Designing a minibinder for a Pseudomonas helleri DUF4304 protein

The surface this binder covered was a patch of strands on the DUF4304 domain-containing protein from Pseudomonas helleri, bordered by a short helix and by a loop near the end of the chain. The strands offered charged and polar side chains, while the loop was largely hydrophobic. Every structure and outcome here was computed, so the verdicts reflect predictions and not measured affinities.

Target sequence: MTAISKIFGTVSKQLGFKGCGSTLFIEYESYFLTVNLQKSSHGEGFYINVAITYKQLLDSNTTELGSTTTYKKCLSTLPSHVDFRAENIPQAPYTQNDFDKLASHKDSNTIKDCLQKALEAVIDFTHKNHDRSTIRKLKEANIFPAIIMKSV

Starting binder, 64 residues: MSDEEREERRRRLRLYRERLTAQYLALVARQGERDIDEFLAFVMQFVDEEDAREIVEAAHREMN

Predicted complex (target, then binder):
């Protein structure tokens, strides 16, 4: 496990995410928030991939199984209704370049502070903006590049 | 189409390919089998058929 992957897991769990490895989630009343640390395939940087899964768009069996006791199976079978990268949040307090620089040259405290800021921004953004119509409006305004399933 | 527009579309479709391939493989990992027609149907939940076919063809080419 790389230093960044370990710090990502630790910071995520401190912020309430559950799971292990590079993909973790929080269950809210109406949606799941999933975060995933991805190593860049062409460089030394990384991405924080973010997903929203709406409980309203799941069939009833999946919704009933969305408890913490089955989170690993639910995580592997939850569709990502909205998929985006953390740097693409409108007015994000960081850029992808900040993540790329962390992979190569920063100490662990700097990495922790950056990841904590990024994950806090992800949580805050989705808490404020997870409503389906709000997500669509942000995408249509060209200020939120996200991969959005047509059913949203 | 300008060079700038062509590059932007290429970047967008590359991102779609990367993310949707990863999502699809995670969904089918339990069975261990990939089906290109099922993958196409999955991608079409996000984009129109023309873009979906381009995404699926590029992903298939990269895996082979």
């Amino acid at each position: 496990m790389t230093a960044i992957s370990k710090i990502f897991g630790t910071v995520s769990k401190q912020l309430g995410f559950k799971g292990c490895g590079s993909t973790l989630f929080i269950e809210y009343e109406s949606y799941f928030l999933t975060v995933n640390l991805q190593k860049s395939s062409h460089g030394e940087g990384f991405y924080i991939n973010v997903a929203i899964t709406y409980k309203q768009l799941l069939d009833s069996n999946t919704t009933e199984l969305g408890s913490t006791t089955t989170y690993k199976k639910c995580l592997s079978t939850l569709p990502s209704h909205v998929d985006f990268r953390a740097e693409n949040i409108p007015q994000a307090p960081y850029t992808q370049n900040d993540f790329d620089k962390l992979a190569s040259h920063k100490d662990s405290n700097t990495i922790k502070d950056c990841l904590q800021k990024a994950l806090e921004a992800v949580i805050d953004f989705t808490h404020k903006n997870h409503d389906r119509s709000t997500i669509r409006k942000l995408k249509e305004a060209n200020i939120f590049p996200a991969i959005i399933m047509k059913s949203v | 189409m300008s060079d700038e527009e062509r590059e932007e579309r290429r970047r967008r479709l590359r991102l779609y390919r990367e993310r949707l391939t990863a999502q699809y493989l995670a969904l089918v990992a339990r069975q261990g089998e990939r089906d290109i027609d099922e993958f196409l149907a999955f991608v079409m939940q996000f984009v129109d058929e023309e873009d979906a076919r381009e995404i699926v063809e590029a992903a298939h080419r990269e895996m082979n």

The binder's first helix lay across target D83, R85 and I147. The end of its second helix and the following loop met target I147 through K150. This design was the first lead, and each trial was made from, and compared with, the current lead.

Trial 1. The binder received Q to R at position 23 and R to F at position 34. Q23, in the first helix, had rested against target S80 and hydrogen-bonded to D83, while loop residue R34 had no lasting contact. The pair was predicted to diminish binding and was dropped. No reliable pose emerged, so neither edit could be blamed individually.

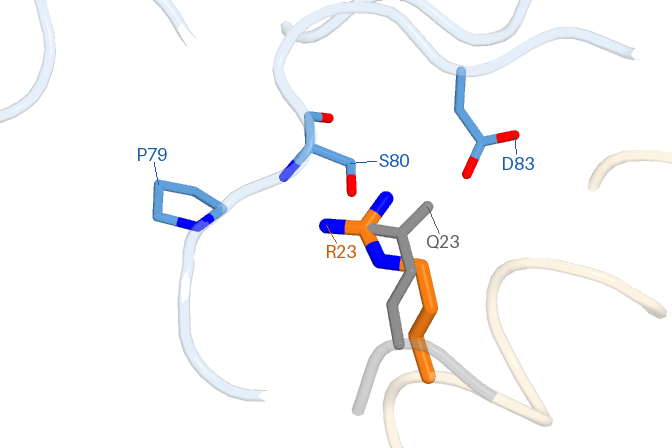
Q to R at position 23 near target P79, S80 and D83, with the old side chain gray, the new one orange and target residues blue. Throughout, dashed lines are the polar contacts of just the one model drawn; the text counts only contacts that most of the models share.

Trial 2. R to Y at position 19 came with Q to M at position 23. Binder R19 had lain against target N49, D83 and I147, forming a salt bridge with D83, which Q23 also hydrogen-bonded. Predicted binding was about unchanged, and the lead stood. The binder shifted: Y19 met target D83, F84, R85 and I147 and hydrogen-bonded to the R85 backbone, M23 reached L78 and P79, and binder F42 met target M149. These contacts may have offset the lost polar bonds to D83.

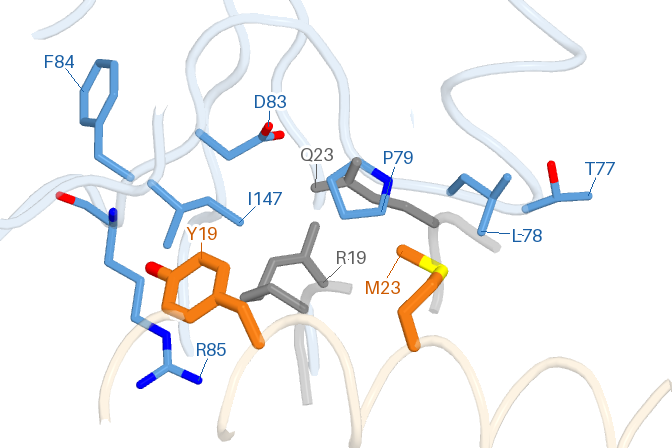
R to Y at position 19 and Q to M at position 23, with target T77 to P79, D83 to R85 and I147.

Trial 3. The edit was L to I at position 27, where the first helix had leaned on target T77. It made little difference to predicted binding and was not kept. I27 only grazed T77, suggesting that close packing there mattered little.

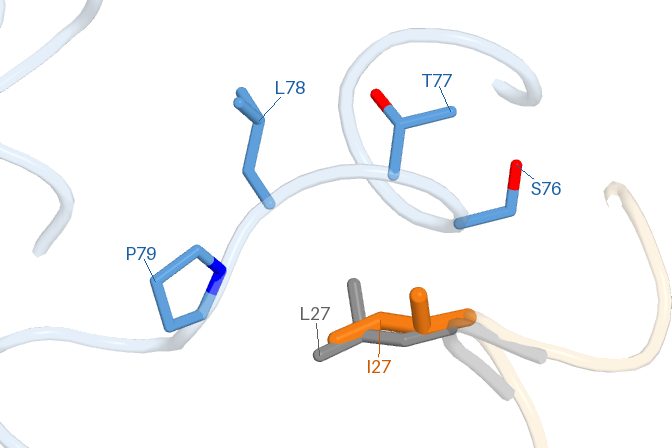
L to I at position 27 beside target S76 to P79.

Trial 4. R to S at position 14 accompanied L to W at position 20, both in the first helix. R14 had no regular partner, whereas L20 sat against target I147. Together they were predicted to diminish binding sharply and were discarded. The placement became uncertain. Tryptophan may have been too bulky beside I147, though serine could also have weakened the helix.

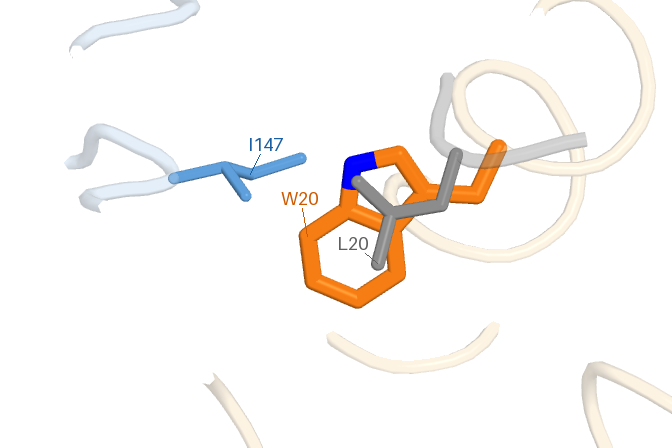
L to W at position 20 near target I147, overlaid on the current lead's pose.

Trial 5. This trial combined R to K at position 14, which had no stable contact, with R to F at position 19, the salt-bridge partner of target D83. The prediction was for greatly diminished binding, so the lead stayed. No dependable pose was found. Phenylalanine offers neither arginine's charge nor the hydroxyl of the tyrosine tolerated in trial 2, a plausible explanation, although the accompanying edits differed.

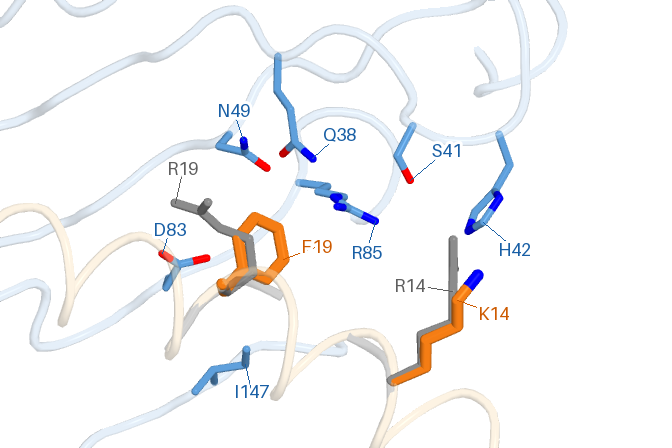
R to F at position 19 and R to K at position 14, overlaid on the current lead's pose near target N49, D83, R85 and I147.

Trial 6. L to M at position 15 was paired with E to K at position 18. In the first helix, L15 had brushed target R85 and I147, and E18 had formed a salt bridge with R85. The variant was predicted to diminish binding and was set aside. Its pose was unresolved, but lysine would have put a positive charge opposite R85, a likely source of repulsion.

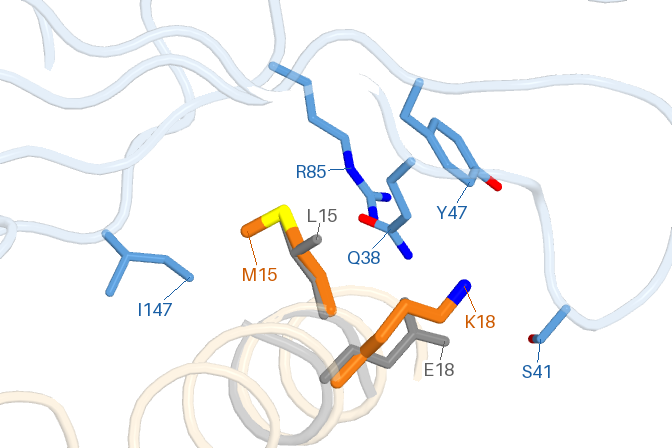
L to M at position 15 and E to K at position 18, overlaid on the current lead's pose near target R85 and I147.

Trial 7. The edits were Q to K at position 23 and R to Y at position 30. Q23 had bonded to target D83, and R30, farther along the helix, had skimmed S76 and T77. Diminished binding was predicted, and neither was kept. Again there was no trustworthy pose. As in trial 1, a long positive side chain at 23 may have crowded binder R19 near D83, but both trials included another edit.

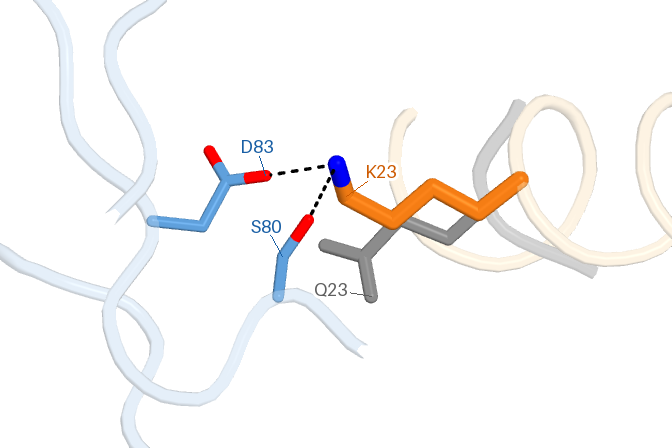
Q to K at position 23 near target S80 and D83.

Trial 8. E to D at position 18 and L to V at position 20 shortened the side chains touching target R85 and I147, respectively. This was predicted to diminish binding severely, and the lead remained. The model could not place the binder with confidence. Both replacements kept their chemical character, so lost reach or their poorer fit to a helix may have been responsible.

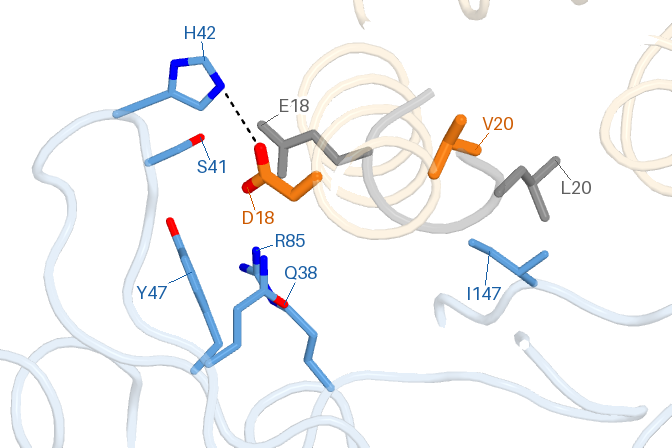
E to D at position 18 and L to V at position 20, with target residues including R85 and I147.

Trial 9. E to D at position 18, the partner of target R85, was joined by V to Y at position 47, a loop residue whose backbone had hydrogen-bonded to target K150. Predicted binding was greatly diminished, and the pair was rejected. No clear pose formed. The aspartate shared with trial 8 came under suspicion, although a large ring at 47 might also have disturbed the loop.

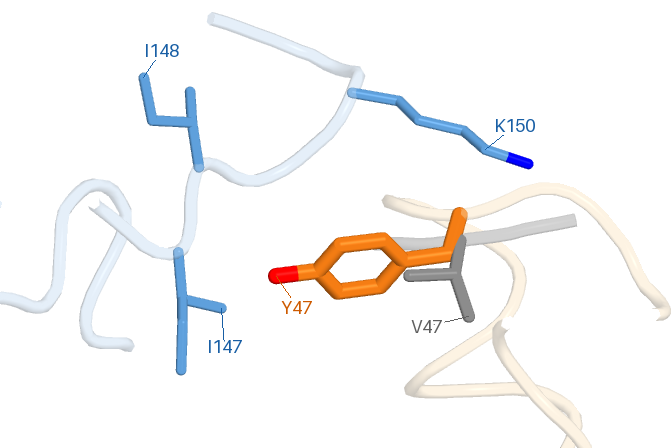
V to Y at position 47, overlaid on the current lead's pose near target I147, I148 and K150.

Trial 10. L to Y at position 15 came with Q to E at position 45. L15 had only brushed target R85 and I147. Q45, in the second helix, had rested on target M149 and made a backbone-to-backbone hydrogen bond with K150. The pair was predicted to boost binding and became the current lead. Y15 now packed against R85 and I147, while E45 kept the glutamine's contacts. An aromatic face suits both arginine and isoleucine, and glutamate may complement the nearby K150, but neither edit was tested alone.

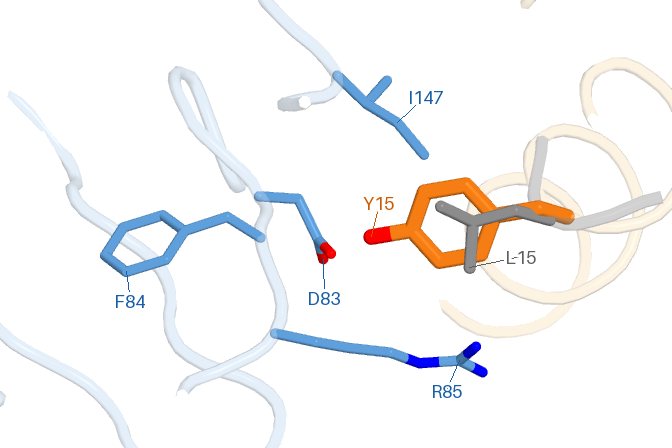
L to Y at position 15 beside target D83, F84, R85 and I147.

Trial 11. Q to L at position 23 replaced the amide that hydrogen-bonded to target D83. On its own, this was predicted to diminish binding and was not retained. L23 rested on target S80, without the hydrogen bond, and binder R19 lost its packing against D83. A branched hydrophobic side chain seemed a poor neighbor for this charged residue.

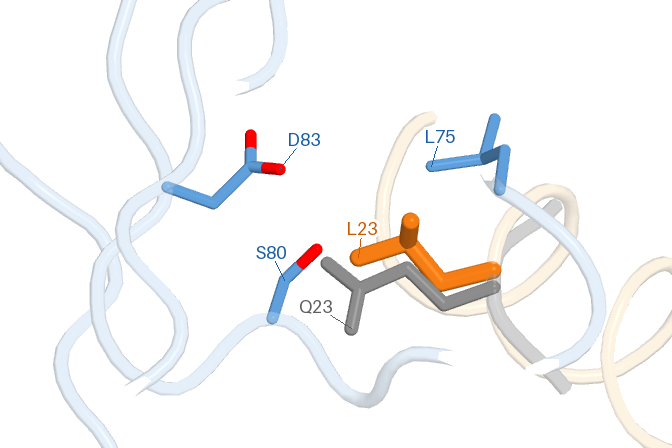
Q to L at position 23 with target L75, S80 and D83.

Trial 12. R to K at position 14 was combined with L to G at position 27. In the current lead, R14 had grazed target H42, and L27 had grazed T77. The variant was predicted to diminish binding, so it was dropped. K14 still grazed H42, and G27 had no lasting contact. So little contact was lost that glycine's tendency to destabilize helices was a likelier cause.

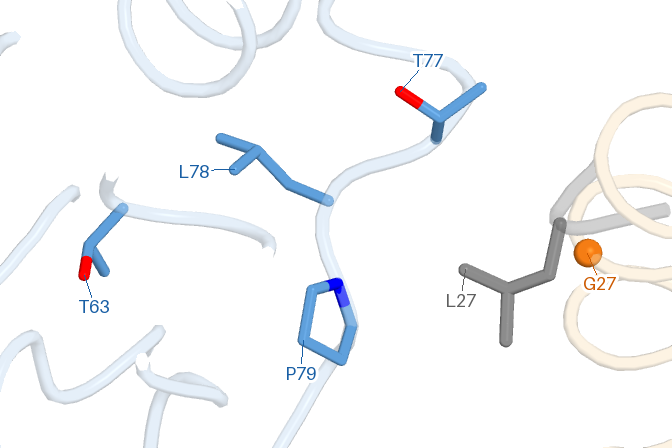
L to G at position 27 near target T63 and T77 to P79.

Trial 13. Q to M at position 23 and V to A at position 47 altered the residues hydrogen-bonded to target D83 and K150, respectively. Binding was predicted to stay about level, and the lead held. A47 kept the backbone bond. M23 lay against target S80 and D83, while binder R19 lost its packing on D83. Flexible methionine may have compensated by touching D83, as leucine had not, though A47 could also have helped.

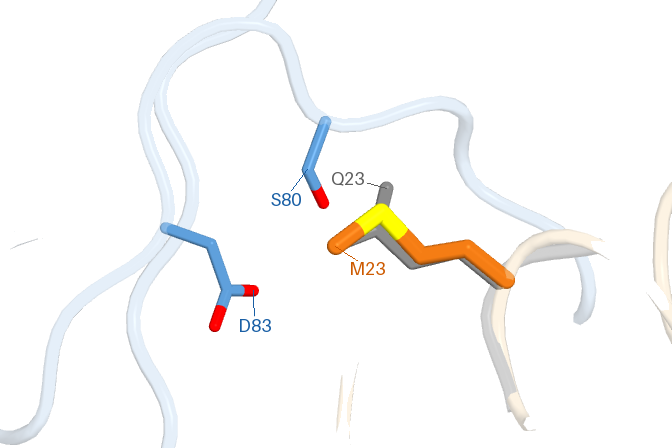
Q to M at position 23 beside target S80 and D83.

Trial 14. L to I at position 27, lightly touching target T77, was paired with V to A at position 47, bonded through its backbone to K150. A boost to binding was predicted, making this the current lead. I27 had no persistent contact, and A47 preserved its bond, so the contacts did not explain the gain. Each edit had earlier appeared in a neutral trial, leaving the credit unassigned.

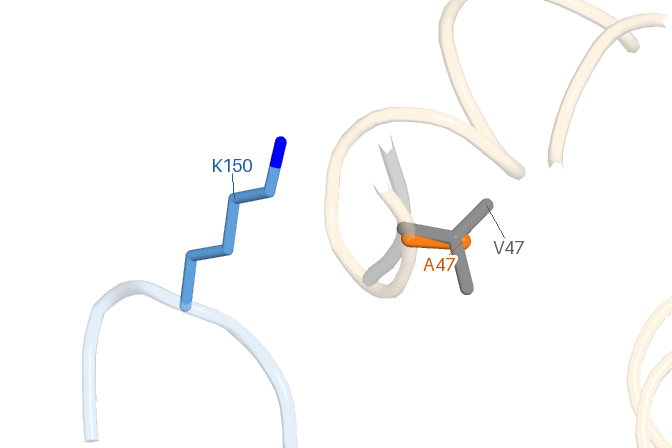
V to A at position 47 beside target K150.

Trial 15. The edit was Q to H at position 23, the hydrogen-bond partner of target D83. Predicted binding held steady, and glutamine stayed. H23 kept the bond and also rested on target S80, suggesting that its ring could stand in for the amide.

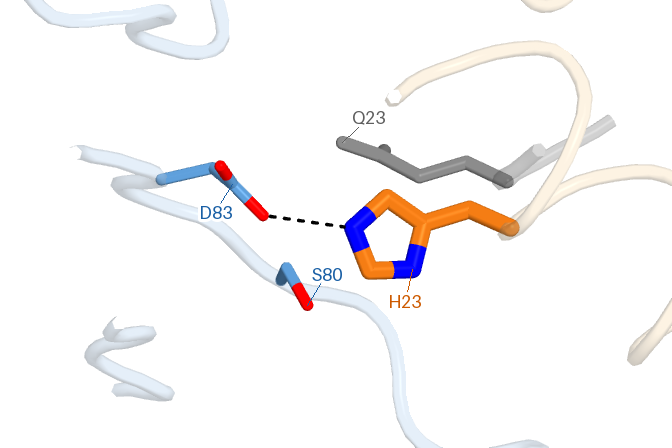
Q to H at position 23 with target S80 and D83.

Trial 16. R to F at position 34 changed a binder loop residue with no regular target contact. It was predicted to boost binding and joined the current lead. F34 made no lasting contact either, so any effect was presumably indirect, perhaps through the binder's own fold. This pointed toward R23 as the problem in trial 1, although that trial used a different lead.

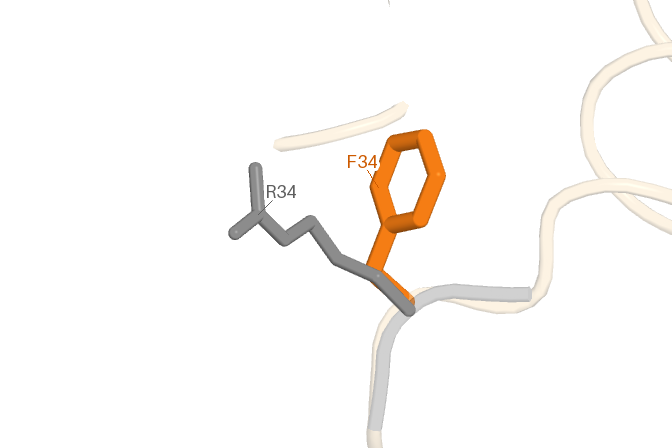
R to F at position 34, with no target residue close enough to draw.

Trial 17. Q to N at position 31 shortened a first-helix residue that had no stable partner on the target. The prediction for binding scarcely moved, and the edit was left out. N31 likewise stayed clear of the target, which probably explained the indifference.

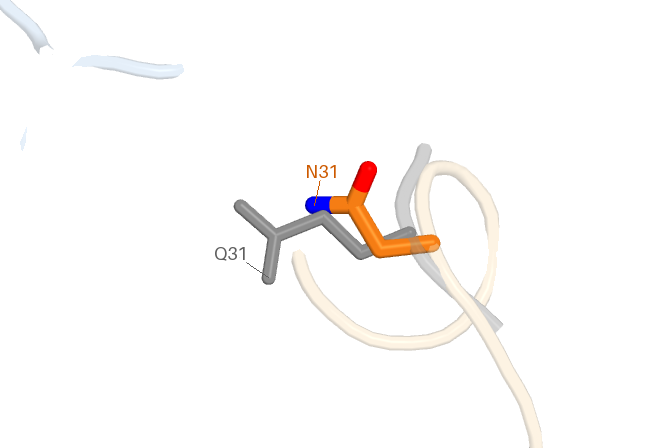
Q to N at position 31, with no target residue within drawing distance.

Trial 18. D to P at position 48 altered a loop residue that had lightly touched target K150. Binding was predicted to be much the same, so the lead was retained. P48 made similarly faint contact, suggesting that the aspartate's charge contributed little.

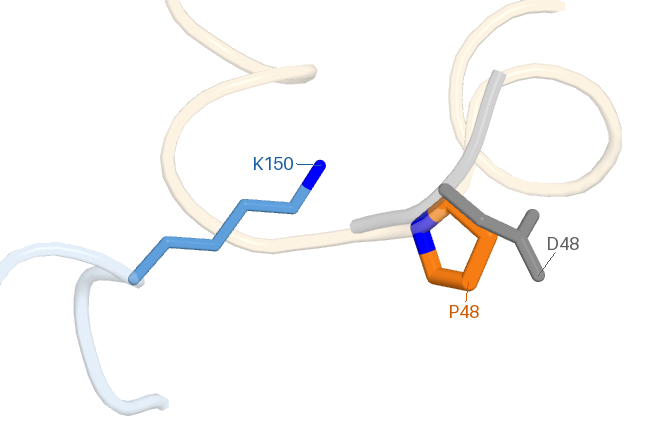
D to P at position 48 near target K150.

The best design was the lead from trial 16, carrying Y15, I27, F34, E45 and A47. Its modelled interface was confident, and it was predicted to bind far better than the start.

Final binder: MSDEEREERRRRLRYYRERLTAQYLAIVARQGEFDIDEFLAFVMEFADEEDAREIVEAAHREMN

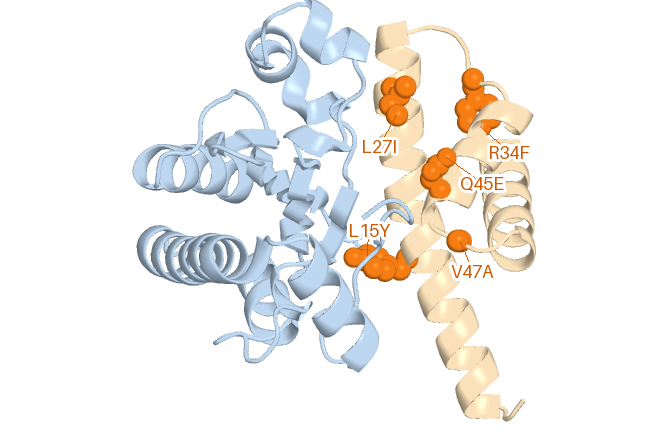
The final complex, with the target pale blue, the binder pale orange and side chains that differ from the start as orange spheres.

On this target, the predictions favored a hydrophobic cover for I147, supplied by binder Y15, Y16, L20 and F46, with F46 extending to target I148 and M149. Beside it they favored matched charges: binder E18 opposite target R85, and binder R19 opposite target D83. Position 23 suited a hydrogen-bonding glutamine or histidine, with methionine tolerated in combinations. Binder M44, E45 and A47 held target K150 through backbone hydrogen bonds, for which a small side chain at 47 sufficed. At the edge, binder R30 rested on target C74 and T77.

The predictions disfavored leucine at binder position 23. With less certainty, because these edits came in pairs, they also argued against positive residues at 23, shortening or reversing the charge at 18, phenylalanine at 19, resizing L20, glycine at 27 and tyrosine at 47.